# Mutating a minibinder against a Conidiobolus homeobox protein

The target is a homeobox-domain-containing protein from Conidiobolus coronatus.

Target sequence: MNGRLRSRSQSKSFLPRRKRVTTKQLQVLNEQFKKNPFPSIEQRSKLSDILDISAKSIQIWFQNKRQTIRNNY

Starting minibinder: MSAYEIIEIIMRKIGKKYNLPLEGSPDDDYFILEYGKGDQIAVEANKKDPNEVDIVLILNKNELDELEIKVVKELREEFKKKGFEVLIYPIKQ

Every structure and binding outcome here is a computational prediction, not an assay result.

## The face around target F38 and the helix bearing R70

Trial 1 combines Y30F and E44S. The binder's loop residue Y30 lies against target F38, P39 and S40, hydrogen-bonding to their stretch of backbone. Binder E44, on strand 2, touches target F38 and forms a salt bridge with R66. The predicted binding verdict is unfavorable. Phenylalanine keeps the F38 and P39 contacts but has no hydroxyl for hydrogen bonding, while serine only grazes F38 and loses the bridge. Either loss could matter.

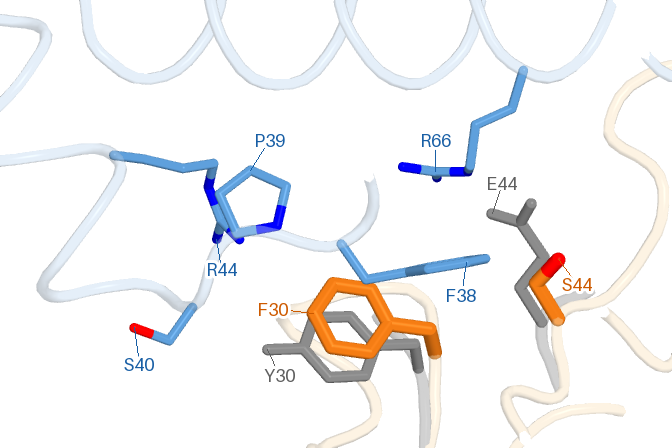
Y30F and E44S near target F38, P39, S40 and R66, with old side chains gray, new ones orange and target residues blue. The close-ups each come from a single predicted structure, whose polar contacts are dashed; a bond that most other predictions lack is treated as absent in the text.

Trial 2 pairs Y30N with Y89E. Binder Y89, on strand 4, rests against target I69, R70 and Y73 and hydrogen-bonds to the R66 backbone. Predicted affinity sinks far below the incumbent, still the starting design. The variant cannot be placed reliably, perhaps because small polar groups cover much less surface than the rings they replace.

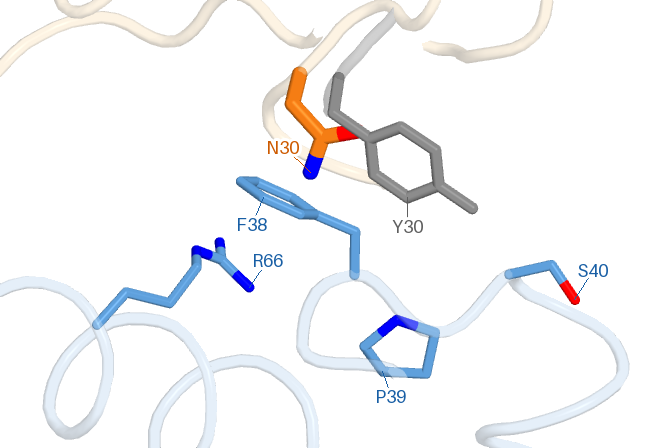
Y30N near target F38, P39 and S40.

Trial 3 makes Y89A and I91V. Along strand 4 from the tyrosine, binder I91 nestles among target F33, P37, R66 and I69. Expected affinity after these mutations is sharply reduced, again with no dependable binding arrangement. Trimming both side chains probably leaves this largely hydrophobic patch underfilled.

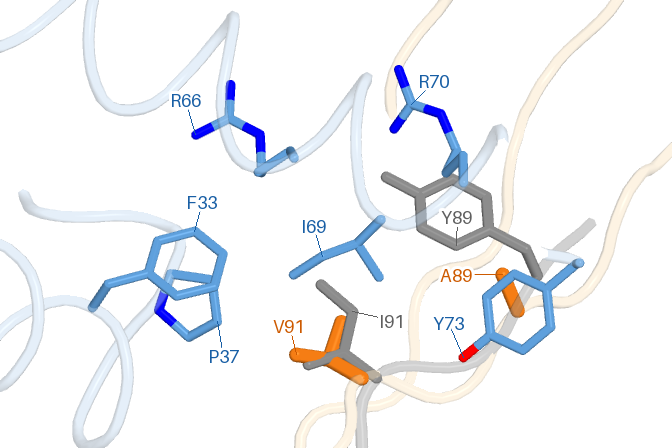
Y89A and I91V near target F33, P37, R66, I69, R70 and Y73.

## The loops toward target I41 and Q63, and the neighboring strands

Trial 4 makes D27E in a binder loop, where aspartate touches target I41 and shares a backbone hydrogen bond with target R44. The computed verdict is neutral, so the incumbent stays. Glutamate keeps the I41 contact and loses the bond, but binder D28 gains a salt bridge to target R44, which may compensate.

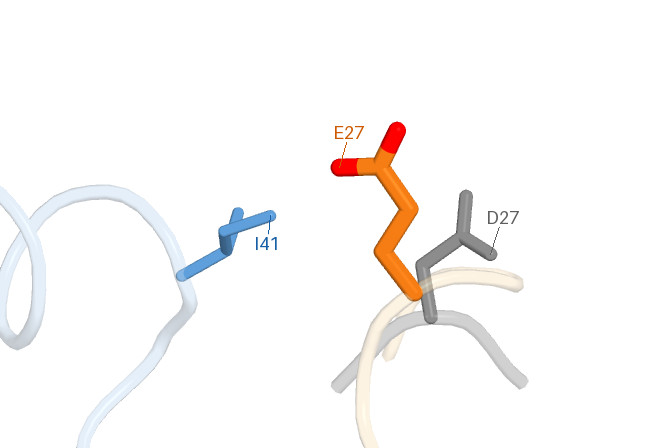
D27E beside target I41.

Trial 5 combines E44M, at the binder's bridge to target R66, with N46L, at a loop position that only brushes target Q67 and R70. Modelled affinity falls far below the incumbent, and no reliable placement emerges. Greasy side chains may be poor partners for these polar target residues.

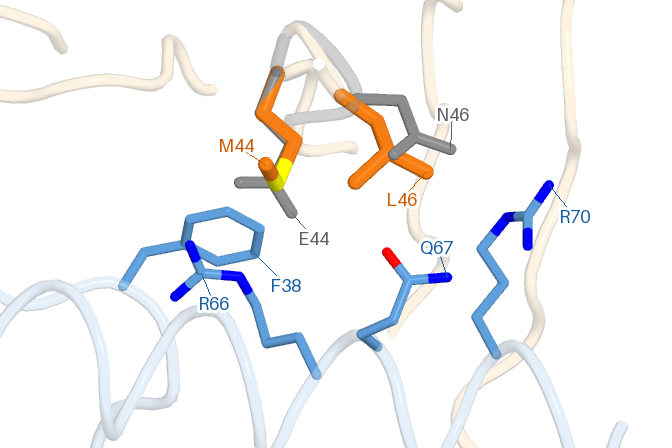
E44M and N46L laid onto the earlier pose, near target F38, R66, Q67 and R70.

Trial 6 makes K47H, replacing a binder loop lysine that hydrogen-bonds to target Q63. Predicted affinity is improved, and this variant becomes the incumbent. Histidine lies against target Q63 and Q67 and hydrogen-bonds to N64, while binder N46 gains a hydrogen bond to target Q67. A compact polar ring plausibly suits this amide-rich stretch of helix.

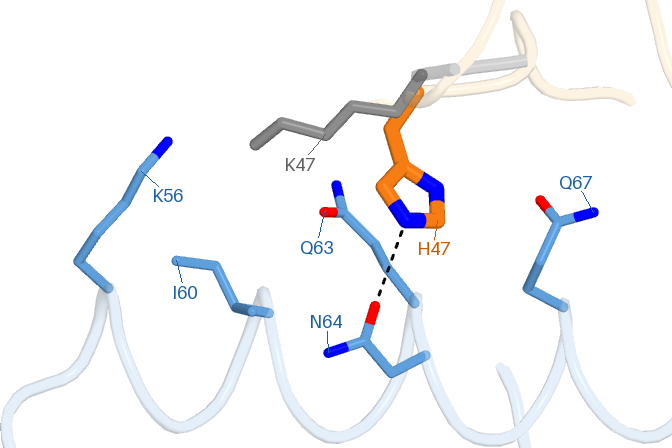
K47H near target Q63, N64 and Q67.

Trial 7 pairs Y30F, at the binder ring beside target F38, with L87Q on strand 4, where leucine touches target R70. The modelled verdict is favorable, and the new incumbent carries both mutations along with H47. F30 keeps the F38 and P39 contacts, and Q87 still touches R70. Glutamine may be a better neighbor for arginine, but neither mutation is tested alone. Evidently the binder can spare the hydroxyl at 30, which casts suspicion on E44S in trial 1.

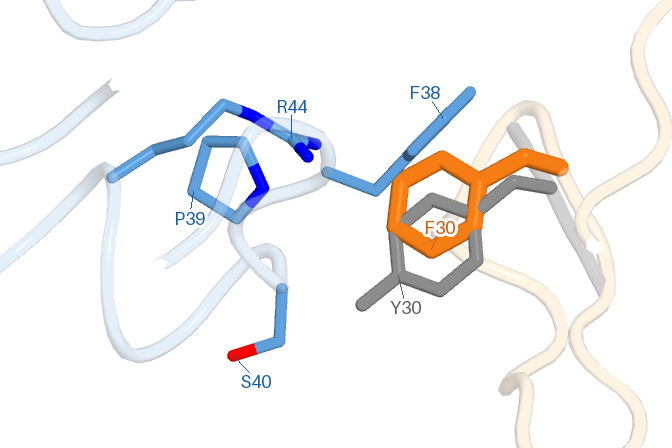
Y30F near target F38, P39 and S40.

## Binder strands and loops facing target F38, Q67 and R70

Trial 8 makes N46E, replacing the binder asparagine now bonded to target Q67. Affinity is predicted to drop far below the incumbent. Glutamate keeps that bond and adds a salt bridge to target R70, yet binder E44, H47 and K48 lose packing against target F38, Q63 and Q67, respectively. The longer side chain seems to disturb its neighbors.

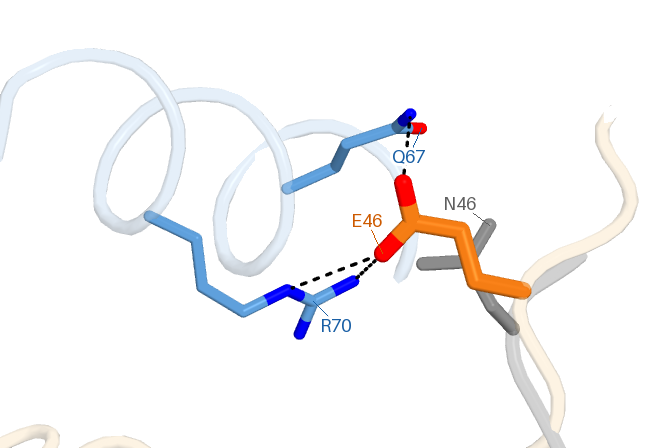
N46E near target Q67 and R70.

Trial 9 makes A42S on binder strand 2, where alanine touches target F38. Computed affinity is essentially unchanged, and the mutation is not kept. Serine holds the same contact, probably because it is nearly as small.

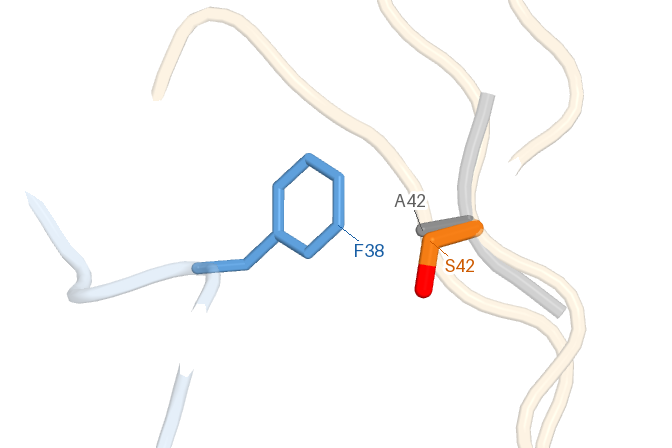
A42S beside target F38.

Trial 10 combines N46H, at the binder's link to target Q67, with V56I on strand 3, where valine touches target F38. The predicted verdict is strongly unfavorable. I56 still meets F38, but H46 bonds to target R70 instead of Q67, and binder E44 and K48 lose their packing. Extra bulk at either site could be responsible.

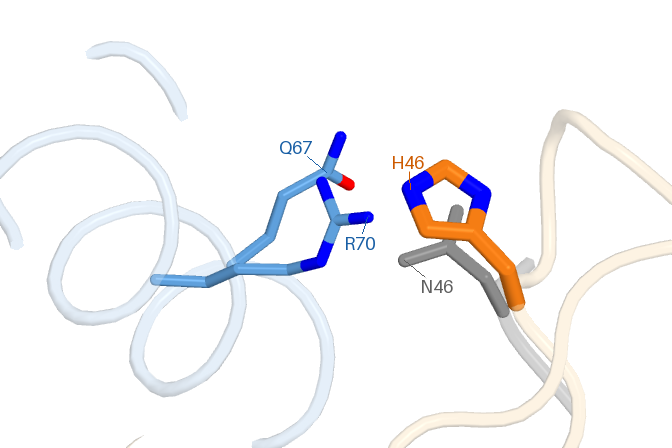
N46H near target Q67 and R70.

Trial 11 makes N46Q and Q93R. Binder N46 bonds to target Q67, and the terminal Q93 bonds to the backbone of target K35. Expected affinity lands far below the incumbent. R93 gains contacts with target K34 and P37, while Q46 switches to R70. The binder shifts, loosening its hold on target F38, P39 and I41, which may outweigh the gains.

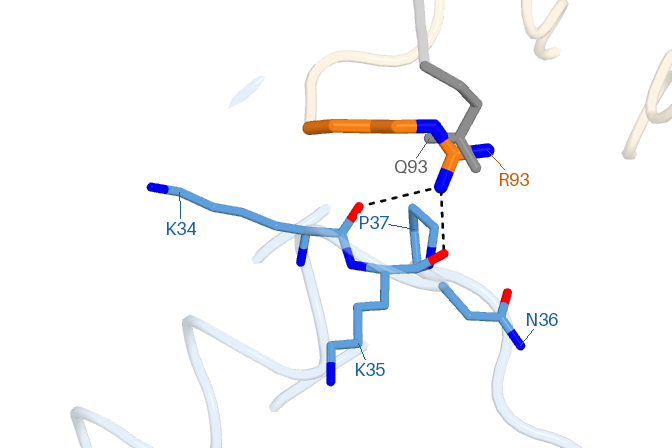
Q93R near target K34, K35 and P37, with the old binder laid onto the new pose.

Trial 12 pairs E52A with Y89D. Binder E52, on strand 3, forms a salt bridge with target R70, while Y89 spans target I69, R70 and Y73. Predicted affinity is greatly reduced. Alanine makes no lasting contact, and aspartate bridges to R70 but gives up I69, Y73 and the bond to the R66 backbone. Moving a charge apparently cannot replace the ring's broad coverage.

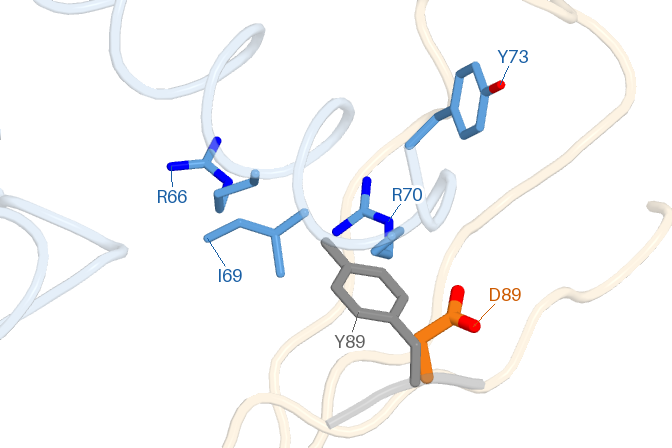
Y89D near target R66, I69, R70 and Y73.

## Around target R66 and Q63

Trial 13 combines E44D and K48M. Binder E44 reaches both target F38 and R66, and the loop residue K48 leans on target Q67. The computed verdict is unfavorable. Methionine preserves the Q67 contact, and aspartate keeps the salt bridge but no longer touches F38. Glutamate's extra length may matter, although losing lysine's charge could also contribute.

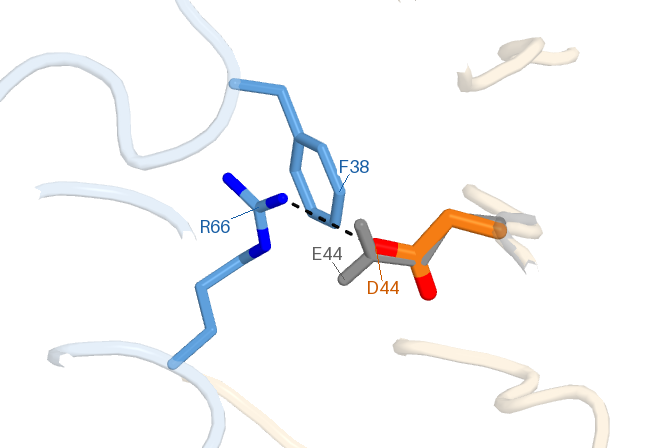
E44D near target F38 and R66.

Trial 14 makes E44I and E52D, changing the binder acids paired with target R66 and R70, respectively. Modelled affinity sinks far below the incumbent. D52 keeps its bridge, whereas I44 retains only the F38 contact. Binder D29 leaves target Q59 for R66, and its loop loses contacts with target I41 and P39. The missing charge at 44 may draw this loop out of place.

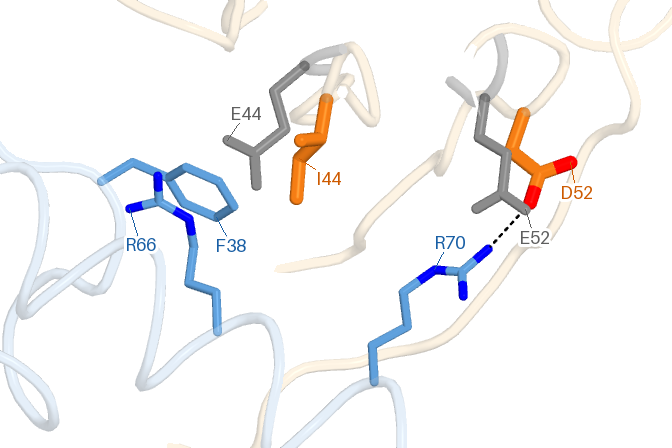
E44I and E52D near target F38, R66 and R70.

Trial 15 pairs D29E with the reversion H47K. The binder's loop residue D29 hydrogen-bonds to target Q59 and Q63, while H47 touches target Q63 and bonds to N64. Predicted affinity is about unchanged, so the incumbent remains. E29 keeps only Q59, and K47 only Q63. The contacts do not explain why these losses cost so little, and histidine's advantage may depend on context.

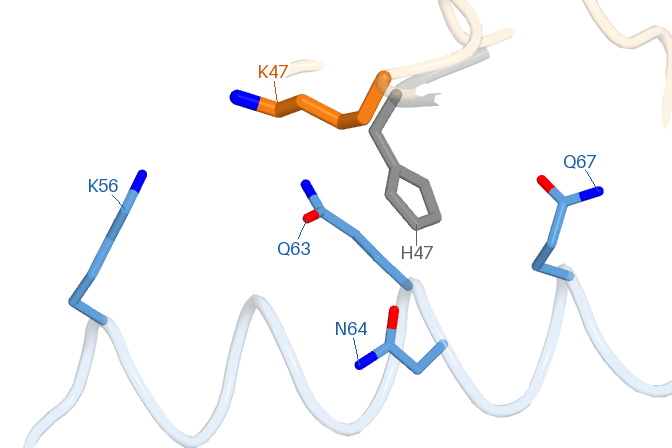
H47K near target Q63, N64 and Q67.

## The binder's aromatic contacts and the surface between them

Trial 16 combines F30Y, at the binder ring against target F38 and P39, with Y89N, at the ring against target I69, R70 and Y73. The modelled verdict is strongly unfavorable. Y30 regains a bond to the F38 backbone. N89 keeps the R66 backbone bond and touches R70, but loses I69 and Y73. Since earlier incumbents carry Y30, lost packing at 89 is the likelier cause.

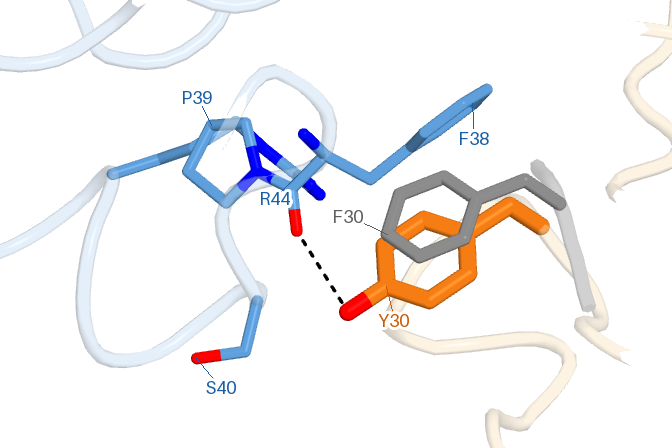
F30Y near target F38, P39 and S40.

Trial 17 makes E44M alone, replacing the binder glutamate that touches target F38 and bridges to R66. Affinity is expected to fall far below the incumbent. Methionine touches both residues but cannot pair with arginine's charge. As in trial 14, binder D29 turns to R66 and its loop loses contacts, suggesting that packing alone is insufficient at 44.

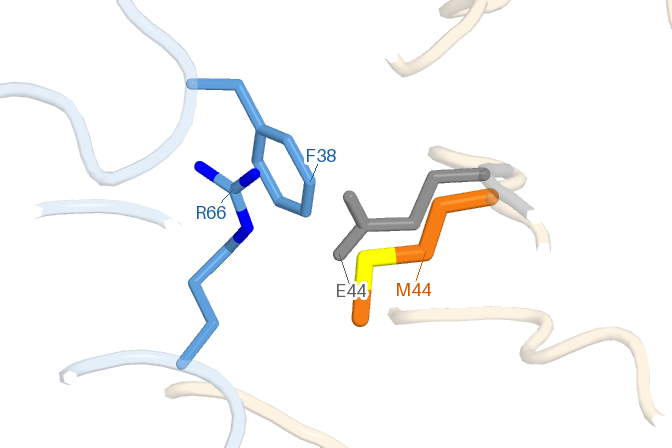
E44M near target F38 and R66.

Trial 18 makes N46Q alone, lengthening the binder amide bonded to target Q67. Computed affinity is sharply reduced. Glutamine still touches Q67 but bonds to target R70, and the binder shifts, losing contacts with target I41, Q59 and P39. One extra methylene appears enough to unsettle the fit.

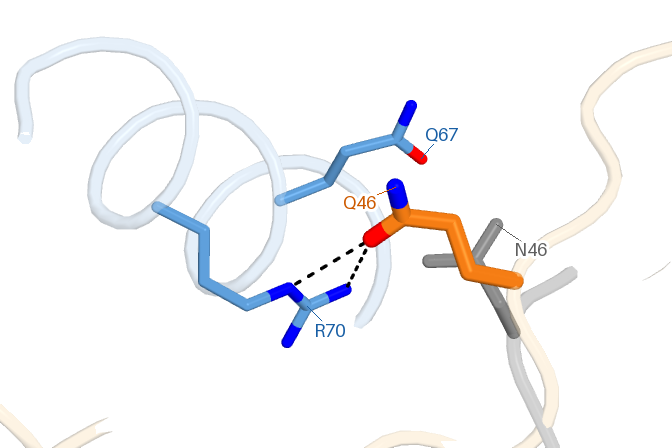
N46Q near target Q67 and R70.

## What this target wants from a binder

The best design overall comes from trial 7. It carries Y30F, K47H and L87Q, has a confidently modelled interface, and is predicted to bind better than the start.

Final sequence: MSAYEIIEIIMRKIGKKYNLPLEGSPDDDFFILEYGKGDQIAVEANHKDPNEVDIVLILNKNELDELEIKVVKELREEFKKKGFEVQIYPIKQ

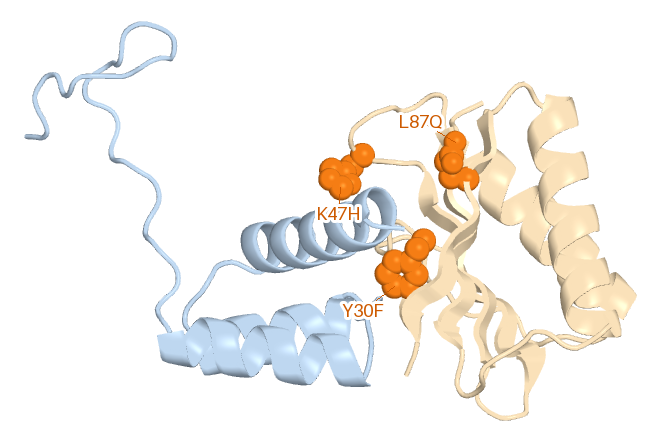
The final complex, with the target pale blue, the binder pale orange and side chains that differ from the start as orange spheres.

The predictions favor covering both of the target's hydrophobic patches. Binder F30, A42, V56 and I58 surround target F38, with serine tolerated at 42. Binder Y89 and I91 cover the surface formed by target F33, P37, I69 and Y73. Every variant lacking Y89 fares far worse, though each carries a second mutation.

Between these patches, the predictions favor binder E44, which offers both a charge for target R66 and the reach to touch F38. They also favor the short amide of binder N46 facing target Q67, with histidine beside it at 47, though less firmly. Binder acids at 52 and 54 pair with target R70, and Q87 sits alongside.

The changes to avoid, on these predictions, are shrinking binder 89, neutralizing or shortening 44, and enlarging 46. A new salt bridge to target R70 is not expected to pay when it comes at the expense of existing packing.